This site poses a problem of mixed chemistry. The target, an HD domain-containing protein from an unclassified Psychrobacter, offers a greasy surface built from helix residues such as I4, F8, F11, A25, L26 and L29. Polar and charged groups interrupt it: D12 and K15 on one side, and D32 in a loop that also exposes backbone. A binder must bury oil against oil without stranding those polar groups away from water.

Target sequence: MQHIQQLFGQFDQVKDNLHEPHIIALALLYHDVIYEPTRSDNELKSAEYAVESLTGYLNAEQCQHIYALIMMTASHQVDKWSDETNEGEKYSDAAYLLDMDLSILGVSWSEYEHYAHAVRQEYAHVSDDDYRVGRMAVLKELLAHPTLYLTDYYYARLEKQARKNIEHEITLLHAS

The binder is a minibinder of 71 residues, and its starting version is the first incumbent.

Starting binder sequence: MLKRKFTKEEKEIARLLKYIFNFLKDFFNPDGDEEADEALKNPILEVFLKQDKGGKYSYEDLEEIFDYGFQ

The predicted pose of the binder on its target:
């Protein structure tokens, strides 16, 4: 519940920048509706669930748009549409969705620390040593990208703090 | 009549459900058909039920919380 609440707080702030805000709201609502930490296909199952639930309300093009958006949350990359073509509106909306999903990284350190504890609890079945190795690999991969955020809106507001938070967590993981 | 008391968390859920439902119903049902609005309620509550990983709320609890938000 708290994840959905945080995401719709972000959505409310940026909805006027979206070209199809209703499609993005639905993608946001459904993107992790199926979630089991031990599965590798959660986003696929969530996308399939979304289309099954929404077919009676939306046309096929709208359903496929939501499906594609949910699938992109697995990779955190806009890999279907290009900013350099007639797909610029879909690219822009998808970039906002992915940035909303990563917005927790750029909050205050105290909020980030709370989030990091929640991630550890999600992986409670994993040993401390294995968790440290896996978490550190994920965090280092995030830092290796030139930018964390795709939109100017989120980059300007969150990029610096998110990198600081991630580096801080890596430091703490080394010390444990 | 007396309504059941809702916790702070339940009131926050109610506000979120109200926001999402109102935002989506105008898109799906511009004509204001009450049966179409009622049909939209169920898929939204099912998502919230699945997101309740601890099993803290039944579907009936979420319905009561939803109804509270629209008083």

Two binder helices do most of the work. Helix 1 lays L16, Y19, I20, F23, L24, F27 and F28 along the target's helices. Helix 2 brings V47, F48, K50 and Q51 to the D32–Y35 loop and its surroundings, and the loop after it adds D52 and K53. All structures and binding effects here are computed by a model, not measured. Each candidate modifies the incumbent, which changes only when a candidate is predicted to beat it.

## Candidate 1: F23A, A39L, V47F

Predicted affinity after F23A, A39L and V47F stands far below that of the incumbent, which stays. In the incumbent, binder F23 fills a space between target F11, P21, H22 and A25, the backbone of A39 hydrogen-bonds to Y57, and V47 sits against L29, Y30 and V33. The model cannot place this candidate reliably, so no new contacts can be read. F23A removes a whole aromatic ring, a likely contributor, but the three mutations are not separated.

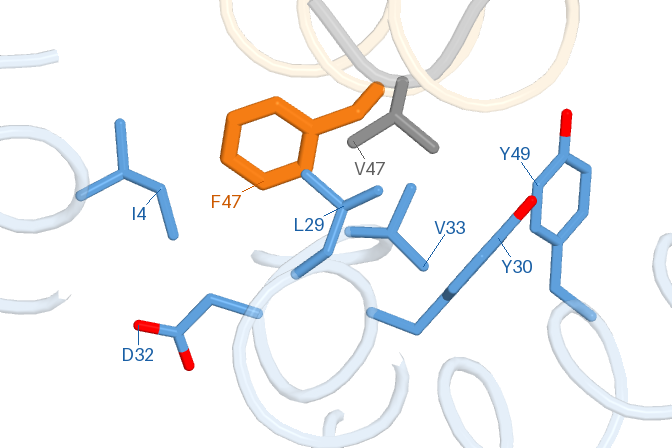
V47F on the binder, with the old side chain gray, the new one orange, and target residues including L29, Y30 and V33 blue. These views use one predicted model apiece and draw its polar contacts as dashes; some don't hold up in repeat predictions, and the text doesn't count them.

## Candidate 2: L16F, F27L, F48W

Under the L16F, F27L and F48W variant, interaction with the target is predicted to be disfavoured, and the incumbent stays. On helix 1, F16 keeps L16's contacts with target I4, Q5 and F8, and L27 keeps F27's with H22 and L58. On helix 2, F48 rests on M1, whereas W48 makes only a glancing contact with Q5. Nearby, binder Q51 trades its hydrogen bonds to D32 for one to the backbone of L29. The larger W48 may fit poorly at this edge, though the mutations come as a set.

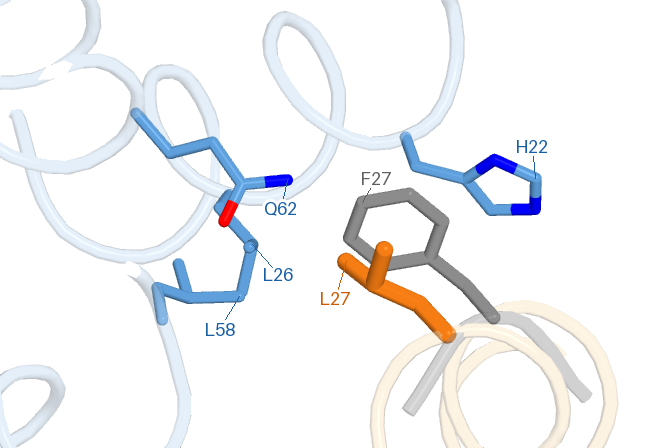
F27L on the binder, near target residues H22, L26 and L58.

## Candidate 3: K50L, K53W, L62F

The K50L, K53W and L62F variant is predicted to associate with the target about as readily as the incumbent, which is kept. Binder K50, on helix 2, lies along V33, I34 and Y49; L50 holds V33 and Y49 but releases I34. K53 and L62 start with only marginal contacts, to Y35 and M1, and their replacements find nothing steady. Q51 also loses I4 and its hydrogen bonds to D32. The contacts don't show what offsets those losses, but leucine at 50 is at least tolerated here.

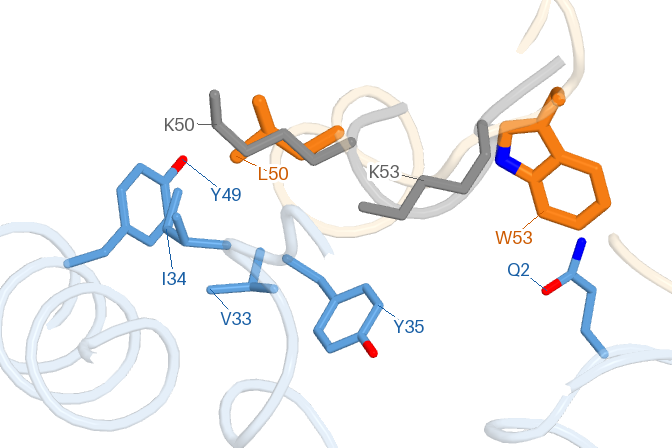
K50L and K53W on the binder, near target residues V33, I34, Y35 and Y49.

## Candidate 4: L16Y, I20H, F23Y

Computationally, the binder carrying L16Y, I20H and F23Y binds very unfavorably compared with the incumbent, which remains. All three positions lie on helix 1: L16 touches target I4, Q5 and F8, I20 touches F8 and L29, and F23 sits among F11, P21, H22 and A25. The model settles on no trustworthy pose, so the new contacts are unknown. Each mutation adds a polar group to a largely greasy surface, which probably costs binding, but the individual shares cannot be told apart.

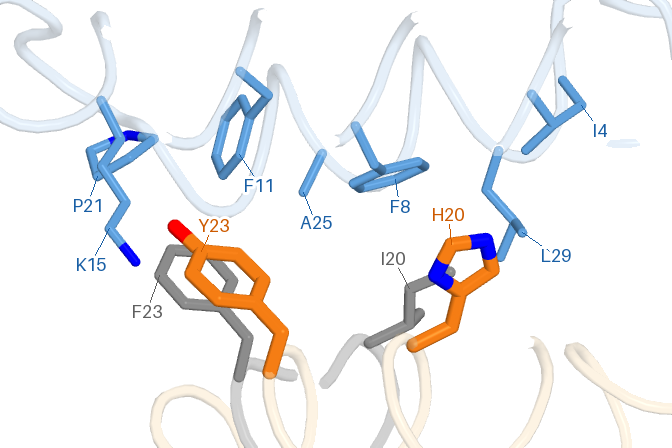
I20H and F23Y on the binder, near target residues F8, F11, A25 and L29.

## Candidate 5: Y19M, F23W, L62F

Under Y19M, F23W and L62F, the predicted affinity of this binder moves sharply downward, and the incumbent is retained. Binder Y19, on helix 1, packs against F8 and D12 and hydrogen-bonds to D12 and K15; M19 keeps only F8. W23 holds F11 and P21 and reaches K15, but gives up H22 and A25. F62, on helix 3, gains M1, while D52 loses it. Methionine cannot replace tyrosine's hydrogen bonds, a plausible part of the loss, though W23 may contribute too.

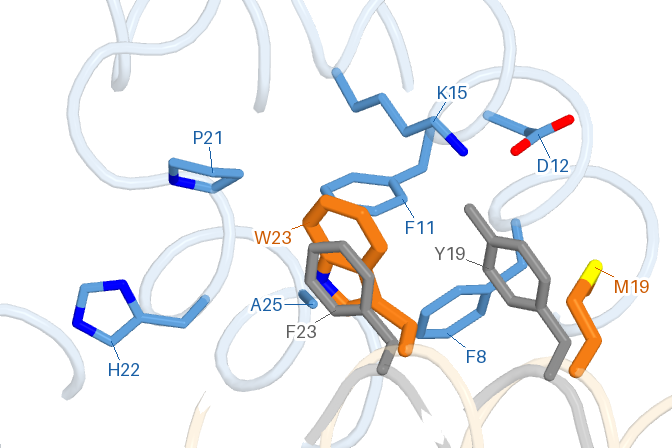
Y19M and F23W on the binder, near target residues F8, D12, K15, H22 and A25.

## Candidate 6: E12K, F27K, Q51A

Predicted affinity after E12K, F27K and Q51A stands far below that of the incumbent, which carries on. Position 12, on helix 1, has only a light contact with target Q5 before and after. K27 keeps F27's contact with H22 but loses L58. On helix 2, A51 gives up Q51's hydrogen bonds to D32 and retains only faint contact with I4 and M1. Binder P43 also lets go of Y57. Putting a charge where F27 met L58 is a likely cost, as is the lost hydrogen bonding, but the two are not isolated.

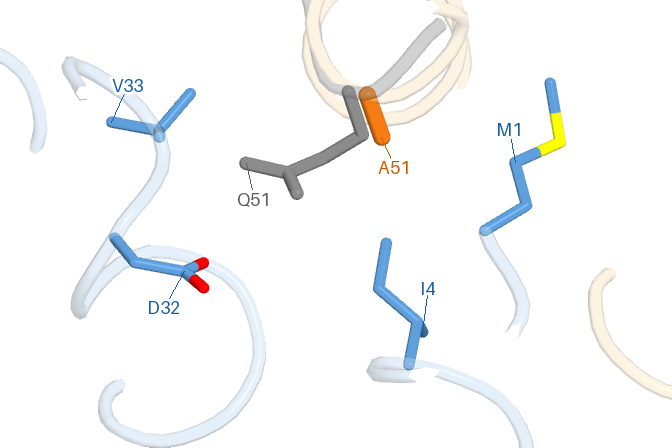
Q51A on the binder, near target residues M1, I4, D32 and V33.

## Candidate 7: E12T, L16V, F23Q

Under the E12T, L16V and F23Q variant, interaction with the target is predicted to be strongly disfavoured, so the incumbent holds. T12 changes little at target Q5. V16, shorter than L16, keeps Q5 but loses I4 and F8. Q23 keeps F11 alone of F23's four partners, and neighbouring F27 loses L58. A polar amide is a poor stand-in for an aromatic ring in this greasy spot, which probably matters, although V16 also sheds contacts.

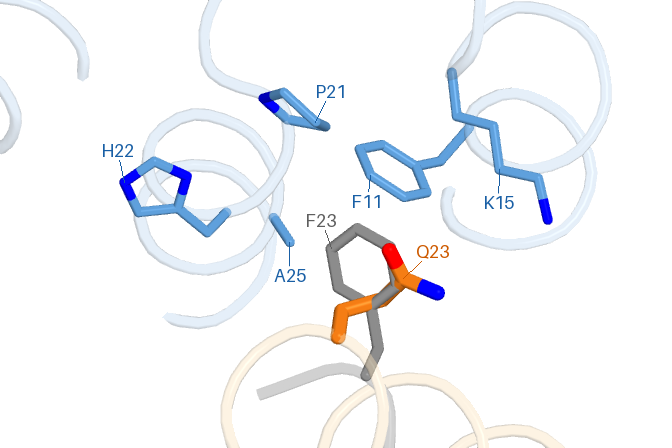
F23Q on the binder, near target residues F11, P21, H22 and A25.

## Candidate 8: E12A, Q51Y, K53R

The E12A, Q51Y and K53R variant is predicted to associate with the target more readily than the incumbent, and it becomes the new incumbent. A12 still only grazes target Q5. On helix 2, Q51 touched I4 and hydrogen-bonded to D32; Y51 keeps I4, adds L29, D32 and V33, and hydrogen-bonds to the backbone of L29, D32 and V33. In the following loop, K53 barely met Y35, whereas R53 forms a salt bridge with D32 and hydrogen bonds to the backbone of D32 and V33. I13 gains M1 as D52 loses it. Tyrosine's mix of ring and hydroxyl, and arginine's positive charge beside D32, plausibly suit this loop, but their shares are unresolved.

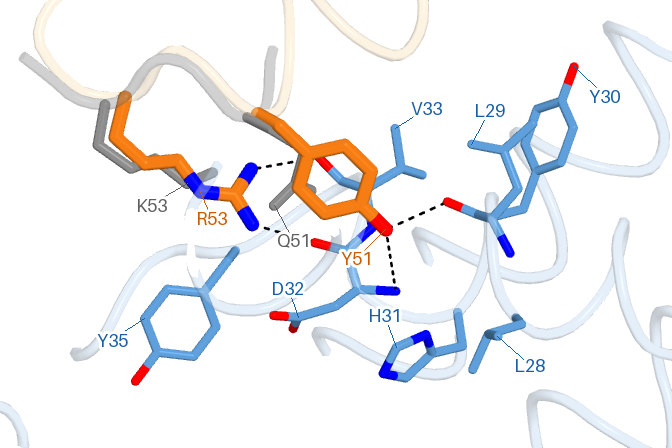
Q51Y and K53R on the binder, near target residues L29, D32, V33 and Y35.

## Candidate 9: Y19L, F23Y, E46D

Computationally, the binder carrying Y19L, F23Y and E46D binds far less favorably than the incumbent, which stays. Binder Y19 now touches target F8, F11 and D12 and hydrogen-bonds to D12 and K15; L19 retains only F8. Y23 keeps F11 and picks up K15, but loses P21, H22 and A25. D46, on helix 2, brushes Y49 just as E46 did. Leucine has no polar group to offer D12 or K15, a likely cost, but the change at 23 again clouds the credit.

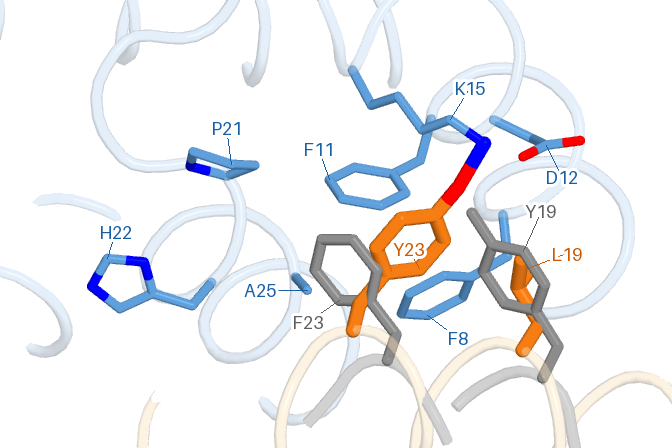
Y19L and F23Y on the binder, near target residues F8, D12, K15, P21 and A25.

## Candidate 10: I13V, F48L, D52N

Under I13V, F48L and D52N, the predicted affinity of this binder moves downward, and the incumbent is kept. V13, on helix 1, has a looser hold on target M1 than I13. L48 still packs against M1, and N52 stays as marginal there as D52. Farther away, L16 loses I4, while A39 and P43 lose their contacts with Y57. Y51 gains a backbone-to-backbone hydrogen bond with M1. Smaller side chains at 13 and 48 may weaken packing at this edge, but the distant losses have no clear source.

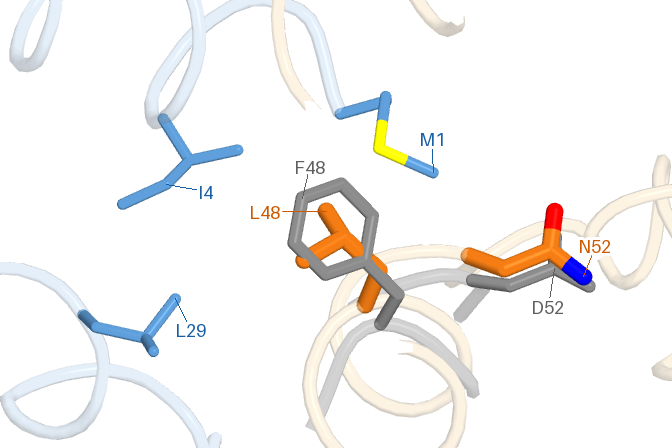
F48L and D52N on the binder, near target residues M1, I4 and L29.

## Candidate 11: A12L, F27Q, A39G

Predicted affinity after A12L, F27Q and A39G stands below that of the incumbent, which remains. L12 is no better engaged with target Q5 than A12. Q27 keeps H22 but loses L58, while G39 preserves the backbone hydrogen bond to Y57. Y51 adds M1. The polar side chain at 27 is a reasonable suspect, since it replaces an aromatic one beside L58, but it is not tested alone.

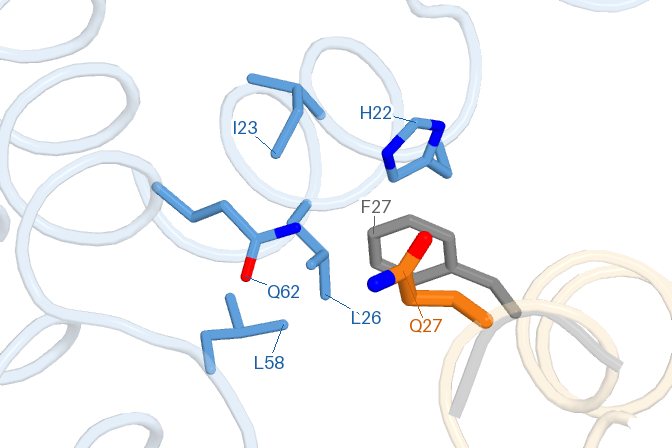
F27Q on the binder, near target residues H22, L26 and L58.

## Candidate 12: I20A, F23W, Y51M

Under the I20A, F23W and Y51M variant, interaction with the target is predicted to be strongly disfavoured, and the incumbent stays. The incumbent's I20 packs against target F8 and L29, F23 against F11, P21, H22 and A25, and Y51 against the D32–V33 loop, with hydrogen bonds to its backbone. No dependable pose emerges for the candidate, so its contacts cannot explain the result. Methionine does lack the hydroxyl that Y51 uses for hydrogen bonding, which may be one cost among three.

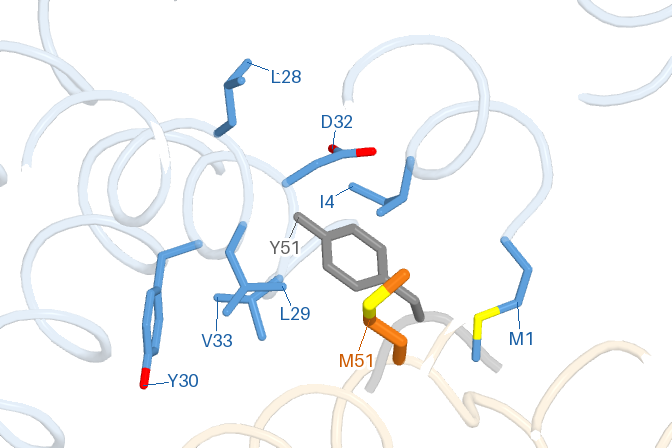
Y51M on the binder, near target residues I4, L29, D32 and V33.

## Candidate 13: F28I, P43L, K50L

The F28I, P43L and K50L variant is predicted to associate with the target more readily than the incumbent, and it takes over. On helix 1, I28 keeps F28's contacts with Y57 and L58 but drops L26, which F27 picks up along with I23. On helix 2, L43 holds Y57 as P43 did and adds Y30 and S53. L50 keeps V33 and Y49 without I34. A39 loses its backbone hydrogen bond to Y57. The longer greasy side chain at 43 probably helps by burying more surface, but the gain belongs to the set.

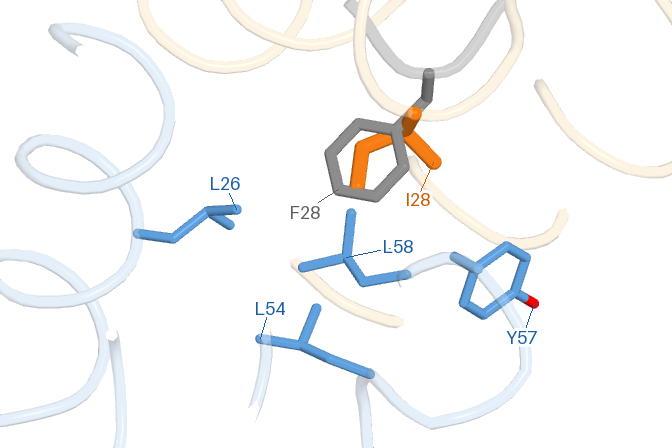
F28I on the binder, near target residues L26, Y57 and L58.

## Candidate 14: L24F, L43H, R53Y

Computationally, the binder carrying L24F, L43H and R53Y binds far less favorably than the incumbent, which holds its place. F24, on helix 1, keeps target H22 and L26 and adds A25. H43 retains only a faint touch on S53, losing Y30 and Y57. Y53 keeps Y35 and a hydrogen bond to the backbone of D32, but loses the salt bridge to D32 and the bond to V33's backbone. Losing arginine's charge beside D32 is a likely cost, alongside the lost packing at 43.

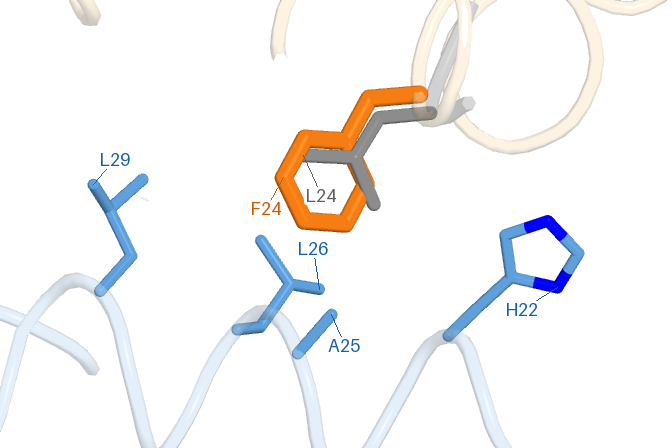
L24F on the binder, near target residues H22, A25 and L26.

## Candidate 15: E9R, A12I, F48M

Under E9R, A12I and F48M, the predicted affinity of this binder barely moves, and the incumbent is kept. On helix 1, R9 gains a hydrogen bond to target Q5, and I12 packs against Q5 too. M48 swaps M1 for I4, while the binder's Y51, D52 and Y57 each gain a contact with M1. Against that, L16 loses I4 and L43 loses S53. Gains and losses may roughly cancel.

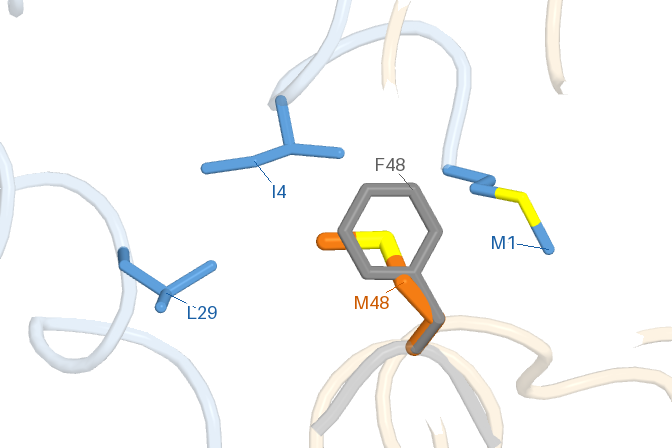
F48M on the binder, near target residues M1, I4 and L29.

## The overall best

The best design is the incumbent from candidate 13, carrying E12A, F28I, P43L, K50L, Q51Y and K53R. It is predicted to bind far better than the starting design.

Final binder sequence: MLKRKFTKEEKAIARLLKYIFNFLKDFINPDGDEEADEALKNLILEVFLLYDRGGKYSYEDLEEIFDYGFQ

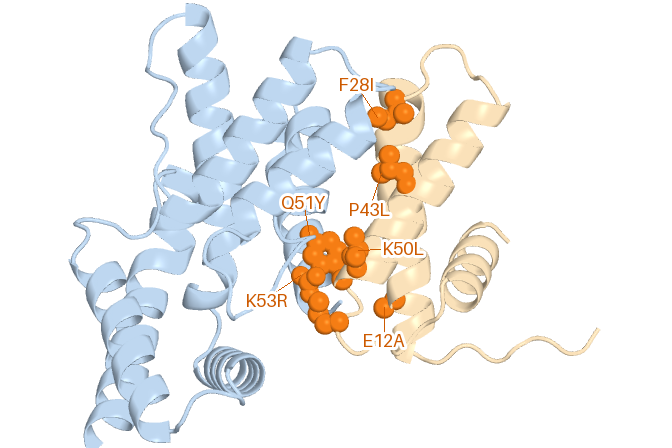
The whole final complex, with the target pale blue, the binder pale orange, and the side chains that differ from the start as orange spheres.

## What this target wants from a binder

The predictions favor a greasy helix 1 with F23 at its centre, set among target F11, P21, H22 and A25. Alanine, glutamine, tyrosine and tryptophan at 23 all appear in candidates that fall far, though always with other mutations. Y19 seems worth keeping for its hydrogen bonds to D12 and K15, and I20 for its packing on F8 and L29, but neither is ever changed without F23. L16 is best left as leucine on present evidence. At 27, phenylalanine looks safest beside H22 and L58: leucine, glutamine and lysine all come with losses.

Helix 2 and its loop want a different chemistry around D32. Tyrosine at 51 combines packing with hydrogen bonds to the loop's backbone, and arginine at 53 adds a charge that complements D32. Alanine or methionine at 51, and tyrosine at 53, accompany large losses. Leucine suits 43, where histidine loses most contacts, and is accepted at 50. Position 28 takes isoleucine within a winning set.

The edges are more forgiving. Position 12 makes little contact whatever it carries, and 48 accepts methionine, though tryptophan and leucine there come with losses. What to avoid, then, is polarity or charge in the greasy centre, and the loss of hydrogen-bonding partners around D12, K15 and D32. Because mutations always arrive in threes, these remain inferences about sets, and single changes would be the way to test them.